# A helical minibinder against enoyl-CoA hydratase

The starting design was a 63-residue minibinder whose three helices all touched the target, enoyl-CoA hydratase.

Target sequence: MSVLVTRDEETGVAVVTLNRPERLNAIDLDAARQLGSVWRELRGDNTVRAVVLTGAGERAFCTGIDRTAEVAQPSSPYSTDDPLIAIGPKANDLWKPVVAAVRGMACGGAFYLLGEAEFVIAAEDATFFDPHTTYGMVSAYESMYLALRMPHGEAARLALMGTAERMSARRAHEIGFVSELTAPGGELAAALRCAETIASFPTEAVQGTVRSLWAAKEATLAQAHSRAPAFVALGNLPPERQAELYTRRRSKDFRVR

Starting binder: SKVVAQAFWLAMDADYDNDPEFKERKKKEIEEIFEEAKRAGGEDALTDAEIALIERIIKAMSQ

The predicted pose of the binder on its target:
């Protein structure tokens, strides 16, 4: 199974685990379908009051879309049928709180998930980056999520530095994208403690608060996301030019800031 | 071309991590897609320029 779900009925906490660690927890179409189904299943499960989202293994939380198989293109520059648009909890009408536990790298399409989590707890070894611009791709949905979760200059820097720079977990904590740091391997336990605490409170008040937090940014995201396909269509270089840029790259090295 | 795009994307992904096994798996995936595409005919046939570009992508992965 590309997505694992474990439930603790005593605490009311479910853990959703991205389970393709040999692929750095990249999301293929099957994993995207499983995520959508998991959120809808948890939405209807009265024994589940809070959720932790994490990735298996030590190297990555998630590296975005997996291109091992052909990925369907949007049907037009005006369509919102992006292959990752439905992988998040809010996209599946789940209003139970989601705490993300992040270890290793998180990049690209991972921000569709982190952008819909209530808050993020990260291991000190976690890094965040967006590779789109380096080879002539627009970061659209990803940068729109980031812009509402951190100061604009930090979101812009993360999105524009491409593969040349990663944001450290410590920096992400300093700017408020990450709410708590842990030693490597401690992030899941910390997220569980938070989720268990939240799960002990009245569900109606908790979910109403989650819905209220999302409502404050929902219209902005919806308007931005409706325009994202056009920005991609206008700014993406043709695949041959993207490939030419790759063949002439001088370094795959990056700095962690 | 669809095959060029896919080869490029897989090669870009291979740079995310320094694990040699991960990089080798991505290279193998590109080679498999490339060999399948070279057997295609008609509208799906790769041009000489596309073949050369994919070969350069594979070579660049060694850097």
């Amino acid at each position: 199974m590309s997505v694992l779900v474990t439930r603790d009925e005593e605490t009311g906490v479910a853990v959703v685990t991205l389970n393709r660690p040999e692929r750095l927890n990249a999301i293929d179409l099957d994993a995207a379908r499983q995520l959508g189904s998991v959120w809808r299943e948890l939405r209807g499960d009265n024994t589940v009051r809070a959720v932790v989202l994490t990735g298996a293994g030590e190297r990555a939380f998630c590296t975005g879309i997996d291109r091992t198989a052909e990925v369907a293109q949007p049907s037009s520059p005006y369509s919102t049928d992006d292959p990752l648009i439905a992988i998040g909890p809010k996209a599946n009408d789940l209003w139970k709180p989601v705490v993300a536990a992040v270890r290793g790298m998180a990049c690209g399409g991972a921000f569709y998930l982190l952008g819909e989590a209530e808050f993020v707890i990260a291991a000190e070894d976690a890094t965040f980056f967006d590779p789109h611009t380096t080879y002539g791709m627009v970061s659209a949905y990803e940068s729109m999520y980031l812009a509402l979760r951190m100061p604009h200059g930090e979101a812009a820097r993360l999105a524009l530095m491409g593969t040349a720079e990663r944001m450290s977990a410590r920096r992400a904590h300093e700017i408020g994208f990450v709410s708590e740091l842990t030693a490597p391997g401690g992030e899941l336990a910390a997220a569980l403690r938070c989720a268990e605490t939240i799960a002990s409170f009245p569900t109606e008040a908790v979910q109403g608060t989650v819905r209220s937090l999302w409502a404050a940014k929902e219209a902005t995201l919806a308007q931005a996301h409706s325009r994202a396909p056009a920005f991609v269509a206008l700014g993406n270089l043709p695949p041959e030019r993207q490939a030419e840029l790759y063949t002439r790259r001088r370094s795959k090295d990056f700095r962690v800031r | 071309s669809k095959v060029v795009a896919q080869a490029f994307w897989l090669a870009m992904d291979a740079d995310y991590d320094n694990d040699p096994e991960f990089k080798e798996r991505k290279k193998k995936e590109i080679e498999e897609i490339f060999e399948e595409a070279k057997r295609a005919g008609g509208e799906d046939a790769l041009t000489d320029a596309e073949i050369a570009l994919i070969e350069r992508i594979i070579k660049a992965m060694s850097q």

Helix 1 set Phe8 and Met12 against target Tyr135 and Met137, and Tyr16 among target Thr63, Cys107, Phe129 and Pro131. Helix 2 faced the loop bearing target Arg23, while helix 3 followed the helix bearing target Glu240 and Tyr246.

Every structure and binding outcome here was computed rather than measured. Each trial mutated the parent sequence, the best binder up to that point.

## The flanking helices and the amino terminus

Trial 1 added p.Phe22Leu and p.Leu53Asn, which were predicted to make binding much weaker. Binder Phe22 had rested on target Arg23 and Leu24, and binder Leu53 on target Glu240, Ala243 and Glu244. Both mutations reduced nonpolar surface, a possible cause, but the variant could not be placed reliably enough to read its contacts.

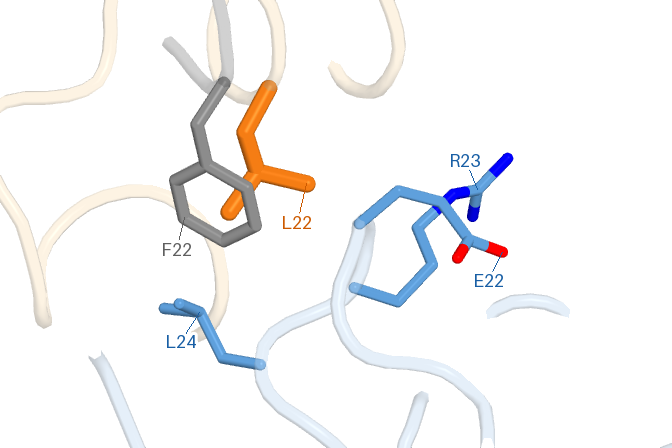
The p.Phe22Leu site, with the old side chain gray, the new one orange, and target Glu22, Arg23 and Leu24 blue. Each close-up shows one of several predicted models, with close polar atoms joined by dashes; the text counts only contacts that most of the models share.

With p.Lys2Asn and p.Ala60Tyr in trial 2, the modelled binder plausibly bound worse. The tyrosine broadened packing from target Tyr246 to Thr247, Arg249 and Lys252, but the neutral asparagine gave up a salt bridge to target Glu70. That loss may have outweighed the added packing.

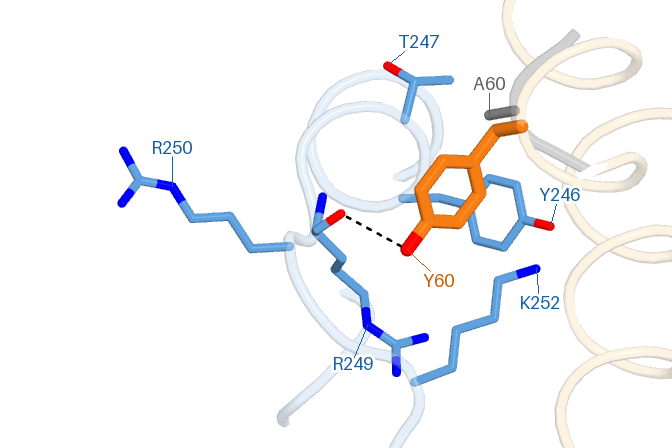
The p.Ala60Tyr site beside target Tyr246, Thr247, Arg249 and Lys252.

In trial 3, modelling suggested that p.Gln6Phe with p.Met12Ile greatly hindered recognition. Phenylalanine lay against target Thr68 but could not replace glutamine's hydrogen bond to its backbone. Isoleucine, shorter and less flexible than methionine, still touched target Tyr135 but no longer Met137.

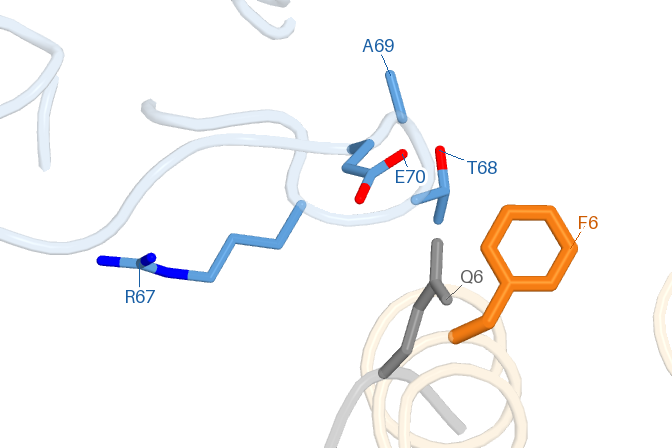
The p.Gln6Phe site along target Arg67 to Glu70.

Trial 4's variant, p.Arg25Met with p.Leu53Lys, was predicted to lose much of its affinity. Methionine traded a hydrogen bond to the backbone of target Glu22 for packing against Arg23. Lysine merely grazed target Glu240, so the nearby acidic residues apparently did not compensate for leucine's lost packing.

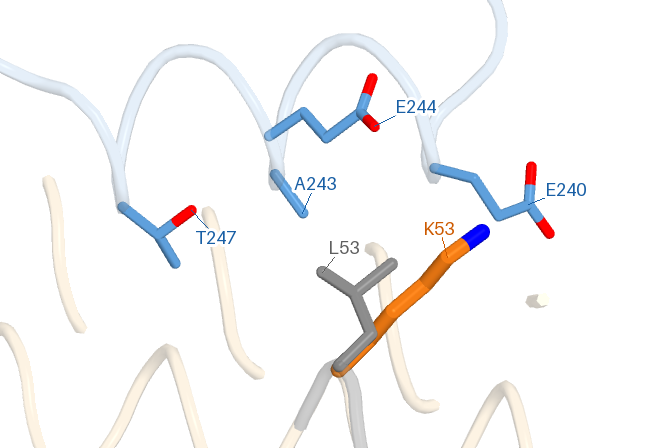
The p.Leu53Lys site facing target Glu240, Ala243 and Glu244.

## The end of helix 1 and the polar rim

With p.Tyr16Phe and p.Asn18Asp in trial 5, the binder appeared in the model to bind more tightly. Phenylalanine kept tyrosine's ring contacts and backbone hydrogen bond to target Arg166, suggesting that the hydroxyl was dispensable. Aspartate turned a glancing contact with target Arg59 into a salt bridge. Neither was tested alone, and both entered the parent sequence.

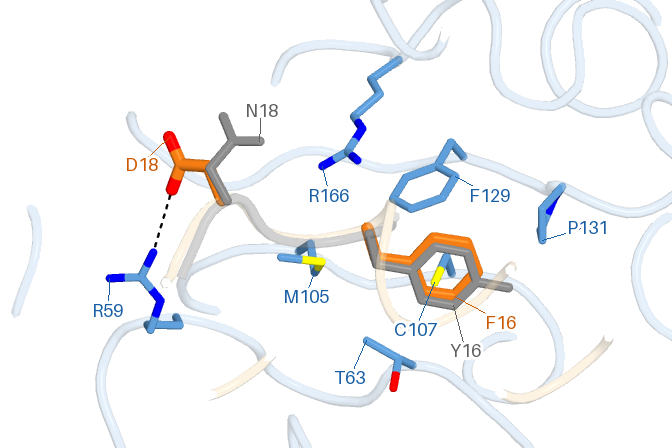
The p.Tyr16Phe and p.Asn18Asp sites among target Arg59, Cys107, Phe129 and Pro131.

The computed verdict on trial 6, p.Glu29Arg with p.Ala60Gly, was a large loss. Binder Glu29 had formed a salt bridge with target Arg23 and a hydrogen bond with target Thr68; arginine, with the opposite charge, held no lasting contact. Glycine kept the backbone hydrogen bond to target Arg249 but lacked the methyl group that had touched Tyr246.

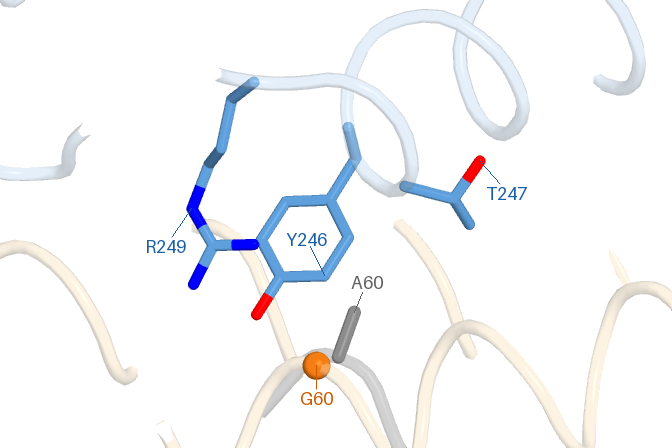
The p.Ala60Gly site near target Tyr246, Thr247 and Arg249.

Adding p.Trp9Asp and p.Arg56Tyr in trial 7 made predicted binding far weaker. Tryptophan had lain against target Arg67; aspartate gained a salt bridge there and hydrogen bonds to the loop's backbone, but brought negative charge near target Asp66. Tyrosine leaned on target Thr247, forfeiting arginine's hydrogen bond to it and salt bridge to Glu244.

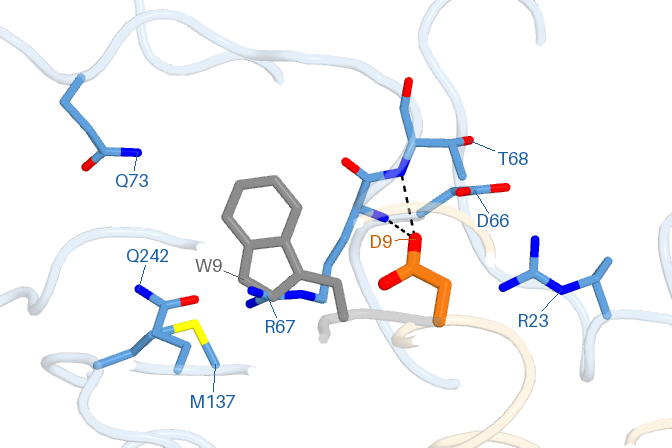
The p.Trp9Asp site beside target Asp66, Arg67 and Thr68.

With p.Asp15Ala and p.Asp18Thr in place, the trial 8 binder was expected to bind much worse. Alanine abandoned a salt bridge to target Arg249 and packing against Lys252, while threonine surrendered the bridge to target Arg59. These basic patches seemed to prefer acidic partners.

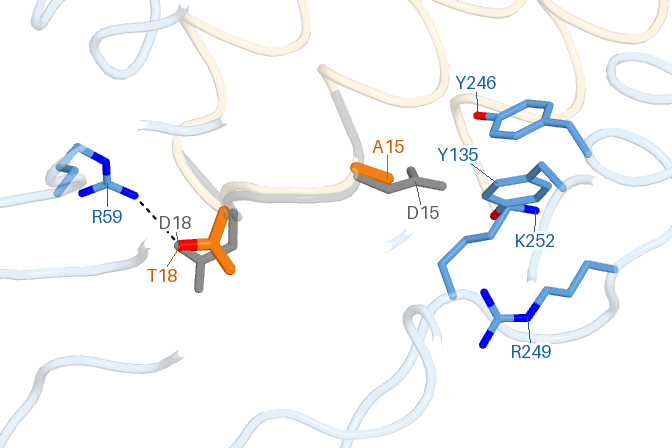
The p.Asp15Ala and p.Asp18Thr sites with target Arg59, Arg249 and Lys252.

## The pocket at target Phe129 and the neighboring loops

For trial 9, the model suggested that p.Met12Tyr with p.Phe16Leu hindered recognition. Tyrosine kept target Tyr135 but exchanged Met137 for Pro131. Leucine retained target Thr63 and Phe129 and gained Leu24, yet lost Cys107 and Pro131, perhaps filling the pocket less well than a flat ring.

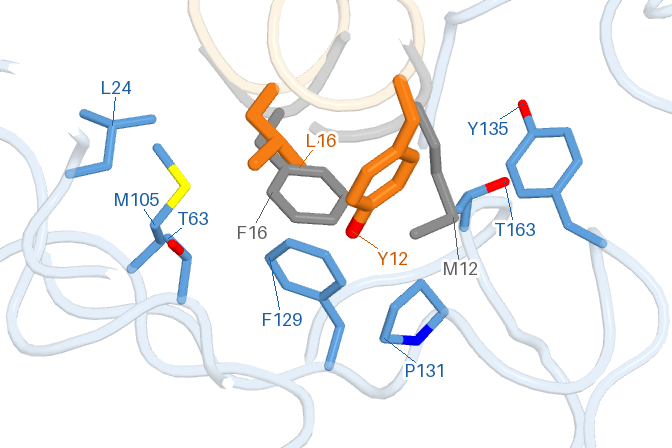
The p.Met12Tyr and p.Phe16Leu sites among target Leu24, Phe129, Pro131 and Tyr135.

The p.Asp17His and p.Arg25Asn variant of trial 10 dropped sharply in predicted affinity. Histidine stayed against target Leu24 and Arg59 but lost aspartate's salt bridge to Arg59 and contact with Met105. The short asparagine no longer reached the backbone of target Glu22.

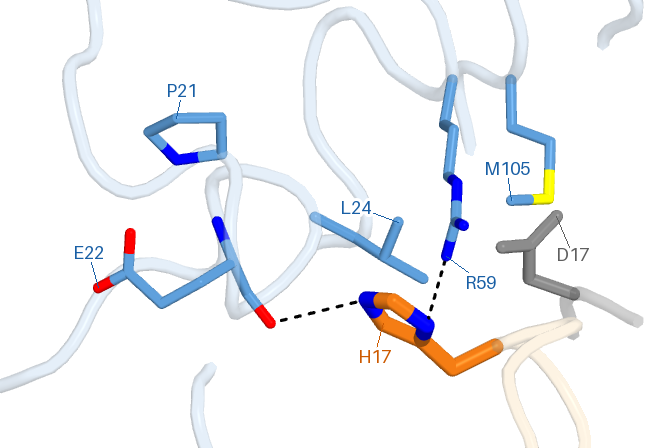
The p.Asp17His site near target Leu24, Arg59 and Met105.

With p.Leu10Arg and p.Asp17Glu in trial 11, the modelled binder appeared to bind less tightly. Arginine settled against target Thr68, which leucine had only brushed, but binder Gln6 and Glu29 lost their hydrogen bonds to that loop. Glutamate preserved the bridge to target Arg59 while losing contact with Leu24, so length may have mattered alongside charge.

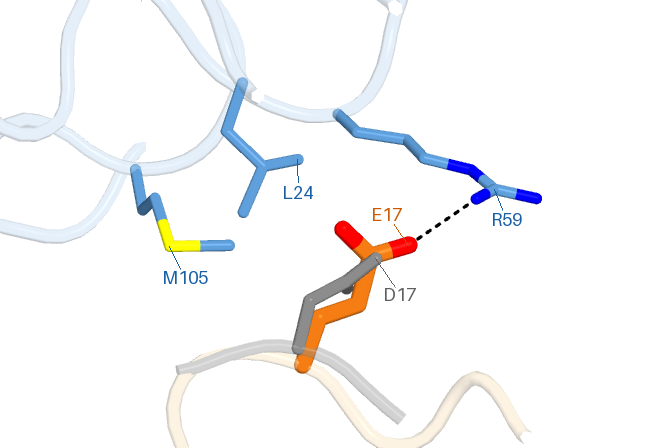
The p.Asp17Glu site beside target Leu24, Arg59 and Met105.

The prediction for trial 12, p.Glu29Lys with p.Met61Lys, was a large loss. Glutamate had paired with target Arg23, and methionine had rested on target Tyr246. No dependable arrangement of the complex emerged, so repulsion from target Arg23 remained a conjecture, though one consistent with trial 6.

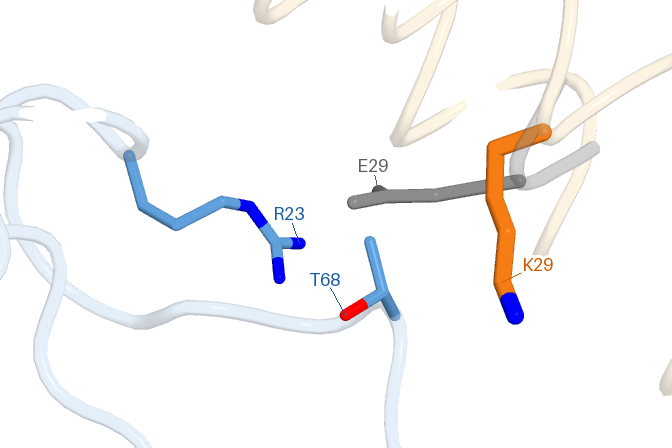
The p.Glu29Lys site with target Arg23 and Thr68.

## The surface around target Tyr246

Adding p.Ser1Leu and p.Phe8Trp in trial 13 was expected to weaken binding. Leucine replaced a backbone hydrogen bond to target Glu240 with packing, and binder Val4 lost touch with that residue. Tryptophan kept all of phenylalanine's partners and added a hydrogen bond to target Gln242, so the contacts did not clearly explain the decline.

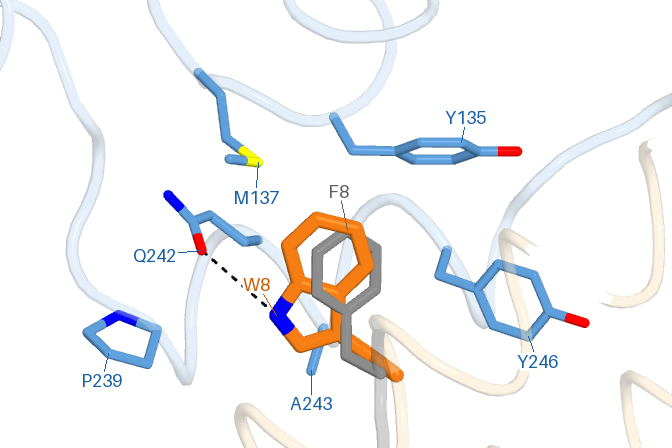
The p.Phe8Trp site among target Tyr135, Met137, Gln242 and Tyr246.

With p.Lys2Ala and p.Phe8Tyr in trial 14, the binder plausibly bound far worse, according to the prediction. The salt bridge to target Glu70 vanished, as in trial 2. Tyrosine hydrogen-bonded to the backbone of target Thr134 and Tyr135, but both it and binder Met12 lost contact with target Met137.

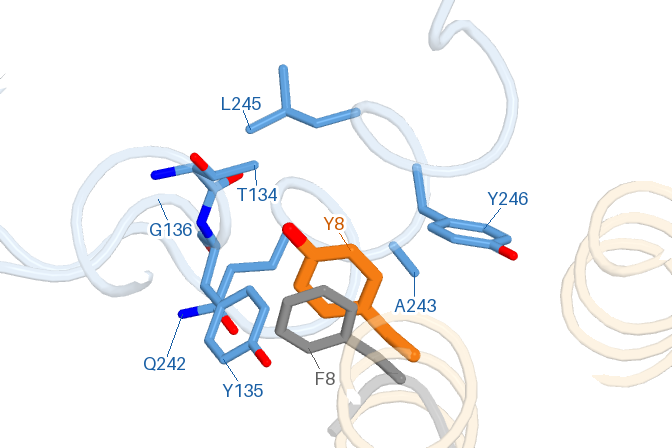
The p.Phe8Tyr site beside target Thr134, Tyr135, Gln242 and Tyr246.

Modelling of trial 15 suggested that p.Leu10Thr with p.Ala11Leu strongly hindered recognition. Binder position 10 remained marginal, and the new leucine touched target Tyr246 as alanine had. Its bulk may have shifted helix 1, since binder Lys2 lost its salt bridge and binder Phe8 parted from target Met137.

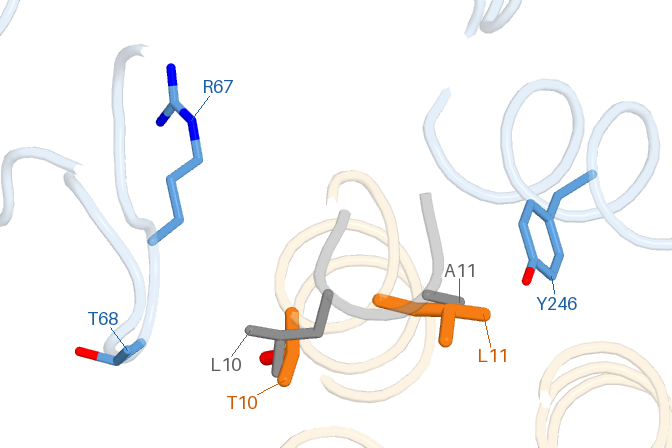
The p.Leu10Thr and p.Ala11Leu sites with target Arg67, Thr68 and Tyr246.

Trial 16's variant, p.Arg25Met with p.Ala60Gln, was predicted to gain affinity. Methionine gave up the hydrogen bond to target Glu22 but replaced a like-charge encounter with target Arg23 by packing. Glutamine kept contact with target Tyr246, added Thr247 and hydrogen-bonded to the backbone of Arg249. Both joined the parent sequence. Because trial 4 had also carried p.Arg25Met, p.Leu53Lys became the likelier cause of that earlier loss.

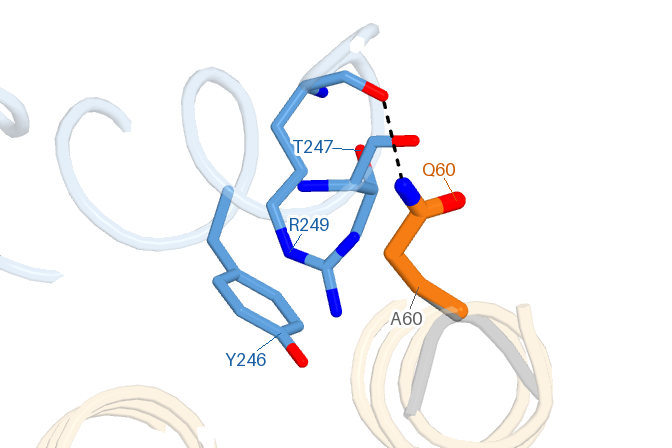
The p.Ala60Gln site facing target Tyr246, Thr247 and Arg249.

With p.Ala11Gly and p.Asp15Ser in trial 17, computed binding appeared less tight. Glycine exchanged packing against target Tyr246 for a backbone hydrogen bond and may have loosened the helix. Serine lost aspartate's contact with target Lys252 and only skimmed Tyr135.

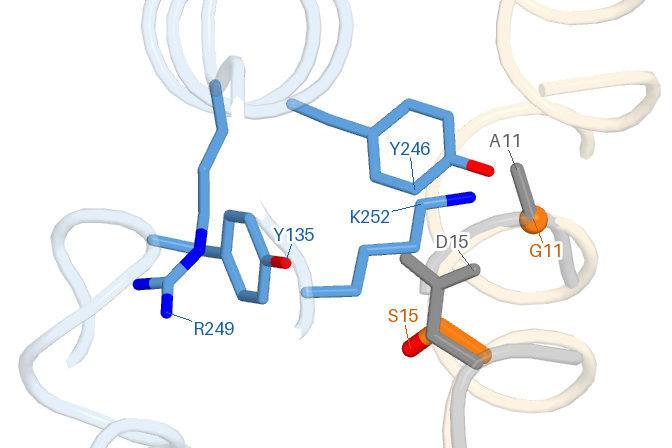
The p.Ala11Gly and p.Asp15Ser sites near target Tyr135, Tyr246 and Lys252.

## The interface as a whole

The best design came from trial 16 and carried p.Tyr16Phe, p.Asn18Asp, p.Arg25Met and p.Ala60Gln. It was predicted to bind better than the starting design, and its interface was modelled with confidence.

Final binder: SKVVAQAFWLAMDADFDDDPEFKEMKKKEIEEIFEEAKRAGGEDALTDAEIALIERIIKQMSQ

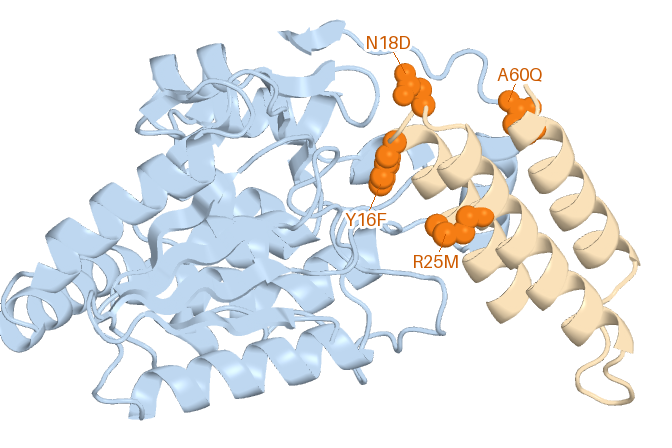
The final complex, with the target pale blue, the binder pale orange and side chains that differ from the start as orange spheres.

Because mutations came in pairs, preferences at single positions remained inferences. Along binder helix 1, the predictions favored a closely fitted nonpolar face: Phe8 and Met12 against target Tyr135 and Met137, a small Ala11 against target Tyr246, and Phe16 beside target Phe129. On the flanking helices, they favored nonpolar side chains at binder positions 22, 25 and 53, and glutamine at 60.

Around that core, they favored complementary polar groups: binder Asp17 and Asp18 for target Arg59, binder Glu29 for target Arg23, binder Asp15 near target Lys252, binder Lys2 for target Glu70, and binder Gln6 for the backbone of target Arg67 and Thr68. They disfavored designs that removed or reversed those charges, made position 53 polar, or resized the packed side chains of helix 1, even when new hydrogen bonds appeared.